Engineer: The target is the DRBM domain of ribonuclease 3 from Phocaeicola vulgatus: NFKSKLIEWSQKNRFEVTFELITQSHDQGYNPTFESEVLVEGISGGKGTGYSKKESQQMAARVALGKIKN

The starting nanobody, numbered sequentially along its chain, is: EVQLVESGGGVVQPGGSLRLSCAASGFTIEYYQLYWYRQAAGIERELIASIGYTGRIRYVDSVKGRFTISRDNSENTMYLQMNSLRAEDTGLYYCTAERTWTLDSPSDDDVDYWGQGTLVTVSS

A model of the two together, with the target as the first chain:
């Protein structure tokens, strides 16, 4: 679970991590889509999308985790 | 008991203003991400504005420049000032509170609270 991994990382390193829902759209498509952003110490760590808020948060966390490893 | 209660809805003419309130009880909003949604008849709810626990604010394009979101942690309340109202703003307005993790208040909970909604009608 990418969200849990990022939270564990933030606890270990004492960084604040927050998730914010950016959009929840119901477009001409048949499923709503969600876009979330993760902020690390107030700075964007990445964005993600999904068909649920949880999925969009996991995708945002995945992006942020990729940045940390580099 | 945890509640979010919206108030301030009503009937207004186009170009008018309303101020919505979202009062929380049973929890404090300090570590919560707060959102306003609206739902017009026959349409799914749409996110229109958000304010983070650090004060970071976002709006969808259709309300930018007309609506202002704010929060007052000491009054445990979030607000939505709606100006220059249009017929397409008619709908049921909901506030939500999403728990966020912080170093000062760690939690694994994915907790979302929702209000019952307050009706806004803009007569054309």
């Amino acid at each position: 679970n990418f969200k849990s991994k990022l939270i564990e990382w933030s606890q270990k390193n004492r960084f604040e991590v927050t998730f914010e829902l950016i959009t929840q759209s119901h477009d001409q498509g048949y499923n709503p889509t969600f876009e979330s952003e993760v902020l690390v110490e107030g700075i964007s760590g990445g964005k993600g999308t999904g068909y649920s808020k949880k999925e969009s948060q996991q995708m945002a966390a995945r992006v942020a985790l990729g940045k940390i490893k580099n | 008991e945890v509640q979010l209660v919206e108030s301030g809805g009503g009937v207004v003419q186009p170009g008018g203003s309303l101020r919505l309130s979202c009062a929380a009880s049973g929890f404090t909003i300090e570590y919560y991400q707060l959102y306003w949604y609206r739902q017009a008849a026959g349409i799914e709810r749409e996110l229109i504005a958000s304010i983070g626990y650090t004060g970071r604010i976002r709006y969808v394009d259709s309300v930018k420049g007309r609506f202002t979101i704010s929060r007052d942690n000491s009054e445990n309340t979030m607000y939505l000032q709606m100006n220059s109202l249009r017929a397409e703003d008619t709908g049921l307005y909901y506030c939500t509170a999403e728990r966020t993790w912080t170093l000062d208040s760690p939690s694994d909970d994915d907790v979302d609270y929702w209000g019952q909604g307050t009706l806004v009608t803009v007569s054309s």

Analyst: All structures and outcomes here are computed predictions, with no binding measurements behind them.

Engineer: Is binding impaired by the binder changes R56P and T100V?

Analyst: Yes, it is predicted to be. CDR2 trades a positive charge for a rigid proline, and CDR3 loses a hydroxyl. Neither design has a reliable pose, so contacts cannot explain the result.

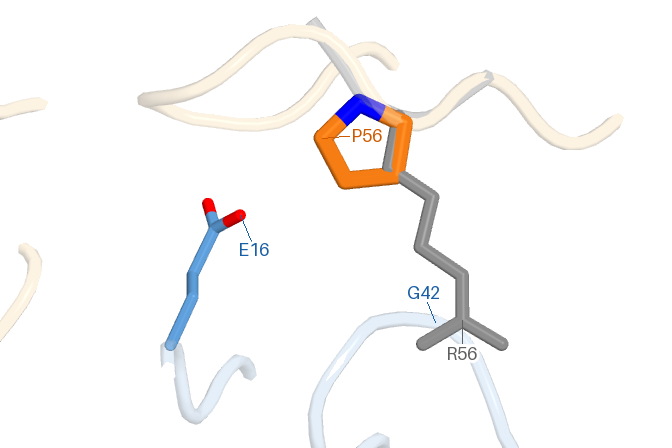
R56P near target E16 and G42, with the old binder laid onto the new pose, the old side chain gray, the new one orange and target residues blue. Here and below, any dashes link polar atoms that lie close in one sampled model; the text counts only contacts that most of the models share.

Engineer: Does E98R tend to improve or spoil binding?

Analyst: It tends to spoil predicted binding. It reverses a CDR3 charge, but with no dependable pose I cannot name a target partner.

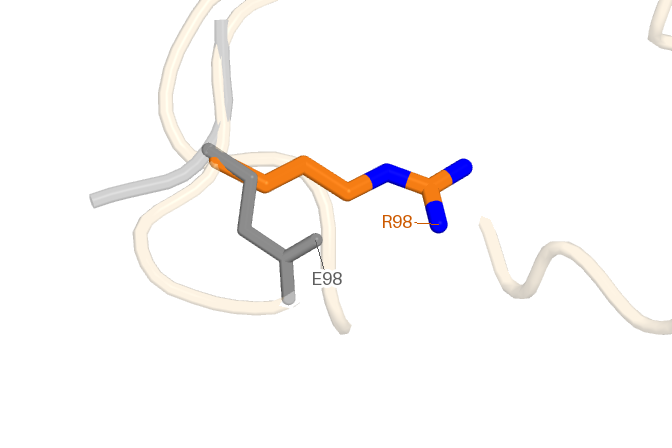
E98R, with the old binder laid onto the new pose and no target residue close enough to draw.

Engineer: Would Y35F with T100R make a stronger or a weaker candidate?

Analyst: Weaker, the prediction suggests. CDR1 loses a hydroxyl while CDR3 gains a long, positive side chain. The binder's placement remains uncertain, and the two effects cannot be separated.

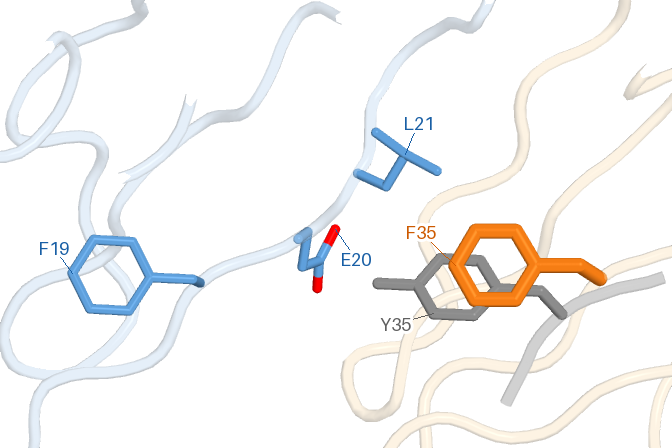
Y35F with target F19, E20 and L21.

Engineer: Is G52K with R58N better, worse or the same as the best design so far?

Analyst: Worse, as modelled. In CDR2, a flexible glycine becomes lysine and an arginine becomes a short, neutral amide. There is no trustworthy interface to interpret.

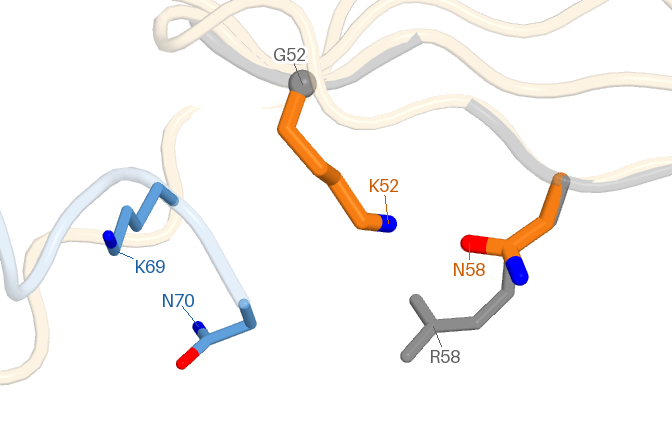
R58N and G52K with target K69 and N70, the old binder laid onto the new pose.

Engineer: Is R58G deleterious to binding?

Analyst: Yes, it is computed to be. It removes that CDR2 side chain altogether, though an unresolved pose leaves the cause open.

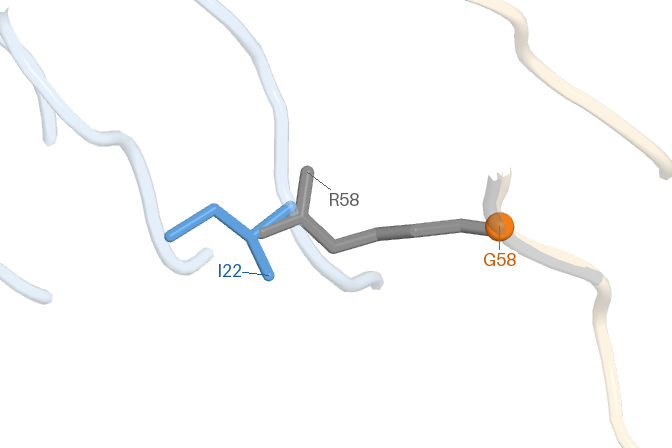
R58G with target I22, the old binder laid onto the new pose.

Engineer: Tell me whether R58K with W101V leaves binding better or worse.

Analyst: Worse, by prediction. Lysine keeps the CDR2 charge, while valine replaces a large CDR3 ring system. Again no reliable contacts explain it, and the starting design stays the best so far.

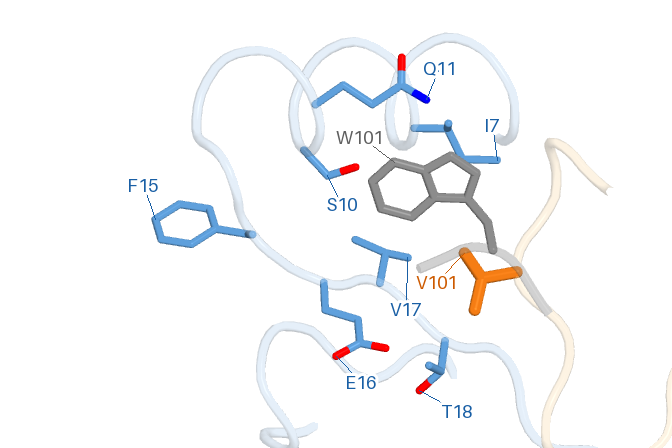
W101V with target I7, S10, Q11 and F15 through T18.

Engineer: Is binding impaired by Q33V, Y53I, L103F and D109E together?

Analyst: Not at all; predicted binding is enhanced, and a credible pose appears. Binder V33 in CDR1 rests against target E20, I53 in CDR2 against target T18, and F103 in CDR3 against target R14. Binder E109, also in CDR3, makes no lasting contact. The nonpolar side chains may suit the carbon portions of those polar target residues, but no single change can take the credit. All four carry forward.

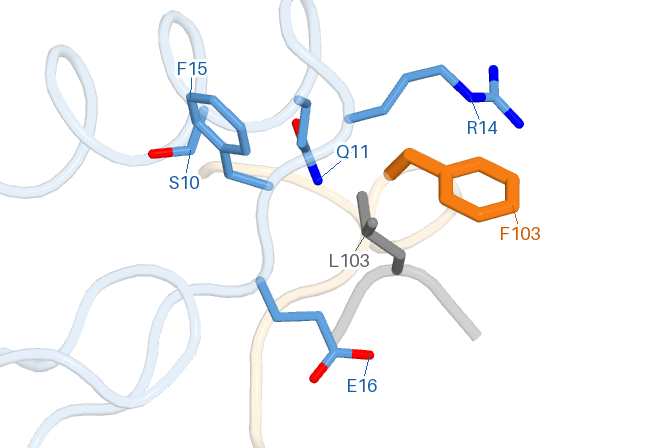
L103F with target S10, Q11, R14, F15 and E16.

Engineer: Does E98Q tend to improve or spoil binding?

Analyst: It spoils predicted binding badly. Binder E98 forms a salt bridge with K53 and a hydrogen bond with Q57, both on a target helix. Glutamine has a similar shape but no charge, and the mutant loses its reliable pose, suggesting that the charge pair helps anchor CDR3. E98 stays.

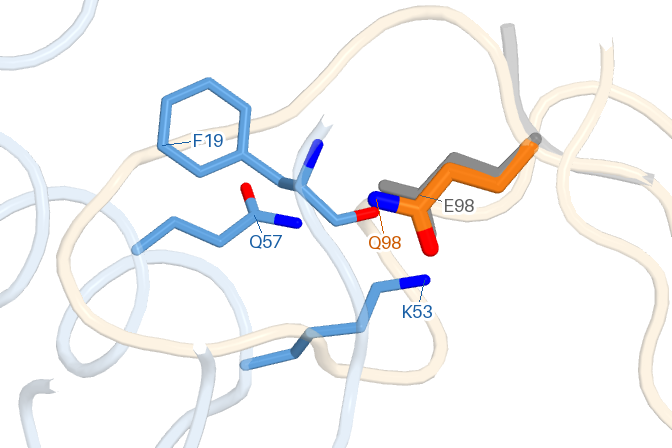
E98Q with target F19, K53 and Q57, the mutant laid onto the earlier design's pose.

Engineer: Would D112E make a stronger or a weaker candidate?

Analyst: Stronger, as modelled, and it is kept. Either acid at this CDR3 position pairs with target K53. Elsewhere, binder I53 gains a backbone hydrogen bond to target E20, while binder D110 loses its salt bridge with target K54. Glutamate's extra reach may let the binder settle better while still holding K53.

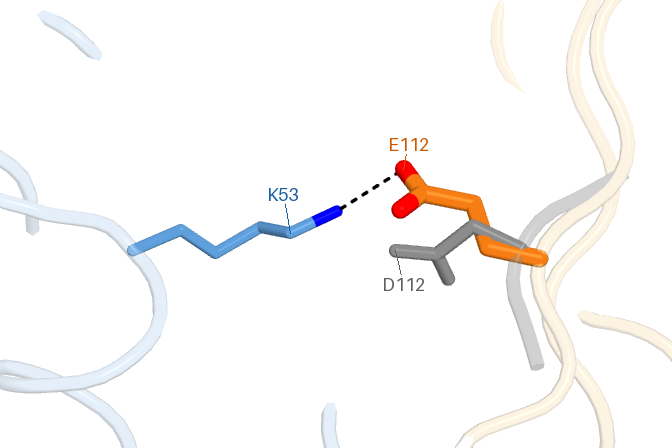
D112E with target K53.

Engineer: Is I53H with F103P better, worse or the same as the best design so far?

Analyst: Better in the prediction, so both carry forward. Binder position 53 gives up its contacts with target T18 and E20 for a hydrogen bond to target E16. Binder P103 keeps the contact with R14 and adds F15, both in a target loop. Binder D104 gains a salt bridge with target R14, and binder R56 and T100 now nestle against target L39 and T18, although binder T102 leaves target E16. Proline may shape CDR3 to fit, and histidine offers a polar partner for an acid, but their contributions are not separated.

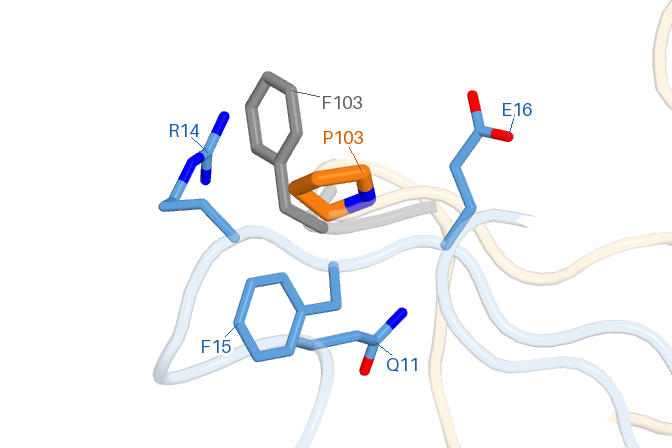
F103P with target Q11, R14, F15 and E16.

Engineer: Is the combination of E30R, E98Q, T100V and P106T deleterious?

Analyst: Yes, it is expected to be, and it is dropped. Binder Q98 holds target K53 by a hydrogen bond in place of a salt bridge. Binder V100 still touches target T18 but loses the hydrogen bond. Binder T106 loses a faint contact with target Q11, and binder T102 its backbone bond to that residue. Position 30 in CDR1 has no steady contact either way. Binder H53 and P103 add contacts with the target loop, apparently too little to compensate. The lost charge at 98 is a plausible cause, given its earlier effect alone.

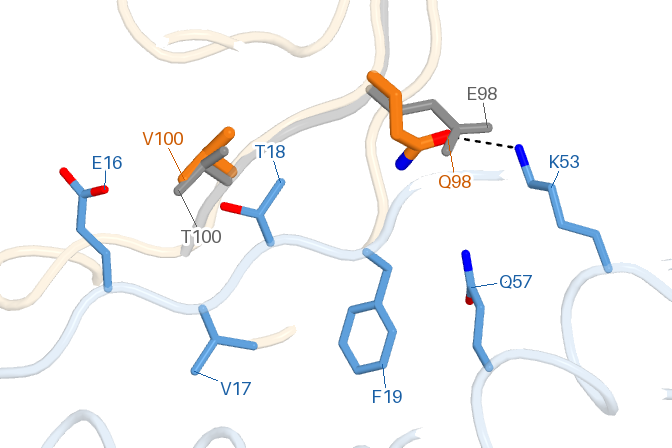
T100V and E98Q with target E16 through F19, K53 and Q57.

Engineer: Tell me whether S107E leaves binding better or worse.

Analyst: Worse, as computed. Binder S107 in CDR3 only grazes I7, E8 and Q11 on a target helix, and glutamate finds no stable partner. The pose shifts: binder T100 trades target T18 for F19, binder W101 loses target K3, and binder P103 meets target Q11. A larger, negative side chain may be unwelcome near target E8. Serine stays.

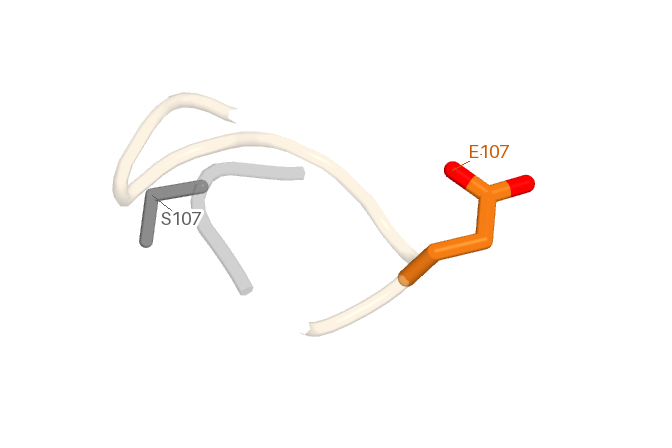
S107E, with the old binder laid onto the new pose and no target residue close enough to draw.

Engineer: Is binding impaired by V33Y, Y35L, T100Y and P106S?

Analyst: Yes, severely in the prediction, and none is kept. Beforehand, binder V33 touches target E20, binder Y35 and T100 hydrogen-bond to target L21 and T18, and binder P106 brushes target Q11. The mutant cannot be placed reliably. Two new tyrosines might crowd the target strand, and leucine lacks a hydroxyl, but the cause is not isolated.

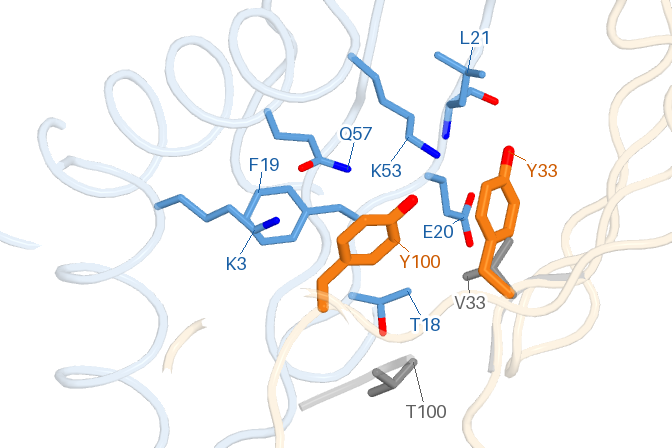
T100Y and V33Y with target K3, T18 through L21, K53 and Q57, the mutant laid onto the earlier design's pose.

Engineer: Does T100I with W101Y tend to improve or spoil binding?

Analyst: It tends to improve modelled binding, and both carry forward. Binder I100 lies against target T18 without threonine's hydrogen bond, so that bond looks dispensable. Binder Y101 keeps tryptophan's contacts with target K3, I7 and F19, and its backbone pairing with target V17. Elsewhere, binder R45 gains a backbone hydrogen bond to target Q24, binder E98 bonds to target Q57, and binder S107 settles against target I7. The pair may improve the overall fit, though either change could be responsible.

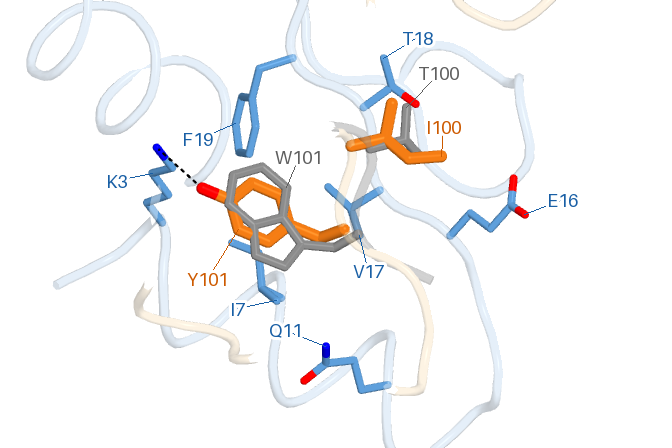
W101Y and T100I with target K3, I7, Q11 and E16 through F19.

Engineer: Would Y35F alone make a stronger or a weaker candidate?

Analyst: Weaker, by prediction. The ring still rests on target L21, but its hydrogen bond to the L21 backbone disappears. Binder E44 also loses target H26, and binder E98 loses target Q57. Since only the hydroxyl is removed, it probably helps align the binder on this strand. Tyrosine stays.

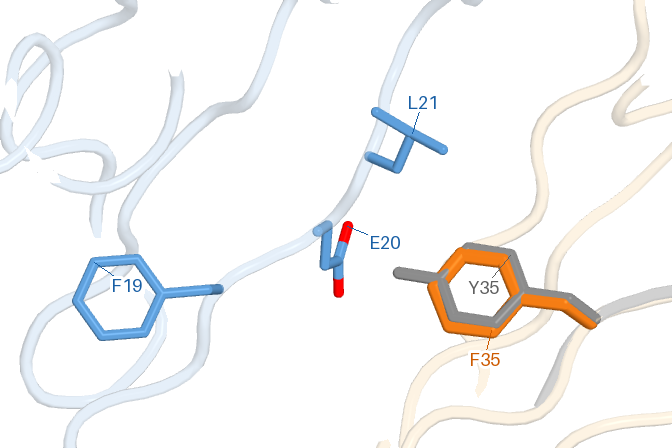
Y35F with target F19, E20 and L21.

Engineer: Is R56G with E112D better, worse or the same as the best design so far?

Analyst: Far worse, as modelled, so neither is kept. Binder R56 forms salt bridges with target E20 and E37 and leans on target L39, and glycine loses all of that. Binder D112 still pairs with target K53, while binder S107 loses target I7. The missing arginine probably dominates, but E112D also undoes an earlier gain.

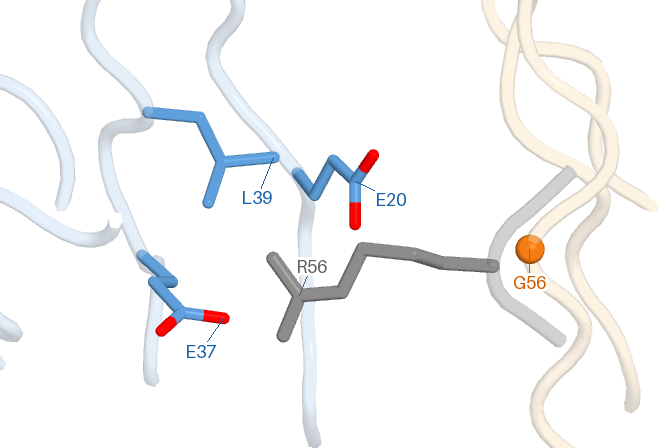
R56G with target E20, E37 and L39.

Engineer: Which design is best overall?

Analyst: The one carrying Q33V, Y53H, T100I, W101Y, L103P, D109E and D112E. It has a confident interface and is predicted to bind far better than the start: EVQLVESGGGVVQPGGSLRLSCAASGFTIEYYVLYWYRQAAGIERELIASIGHTGRIRYVDSVKGRFTISRDNSENTMYLQMNSLRAEDTGLYYCTAERIYTPDSPSDEDVEYWGQGTLVTVSS

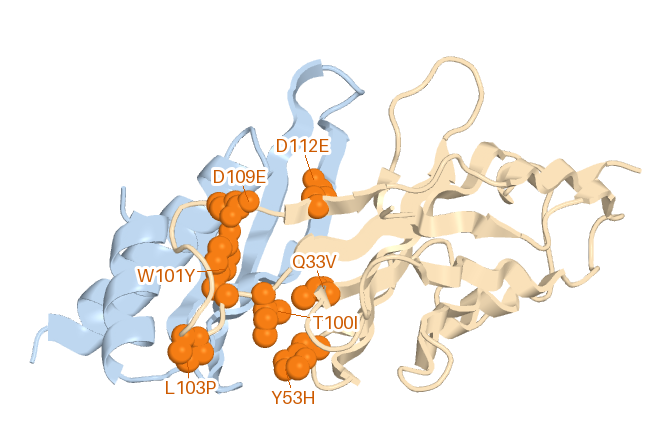
The whole final complex, with the target pale blue, the binder pale orange and side chains that differ from the start as orange spheres.

Engineer: What does this target want from a binder?

Analyst: The predictions favor matched charges: binder arginines at 56 and 58 facing target E20 and E37, glutamates at 98 and 112 facing target K53, and aspartates at 104 and 110 facing target R14 and K3.

Along the target strand, they favor binder Y35 with its hydroxyl on the target's L21 backbone, and an aromatic residue at 101 against target K3, I7 and F19. Branched nonpolar side chains at binder positions 33 and 100 also fit, as do histidine at 53 and proline at 103 beside the target loop, though these come only from combined changes.

They disfavor neutralizing binder E98, removing the Y35 hydroxyl and placing glutamate at 107. Less certainly, they also argue against stripping the side chain from 56 or putting bulky rings at 33 and 100.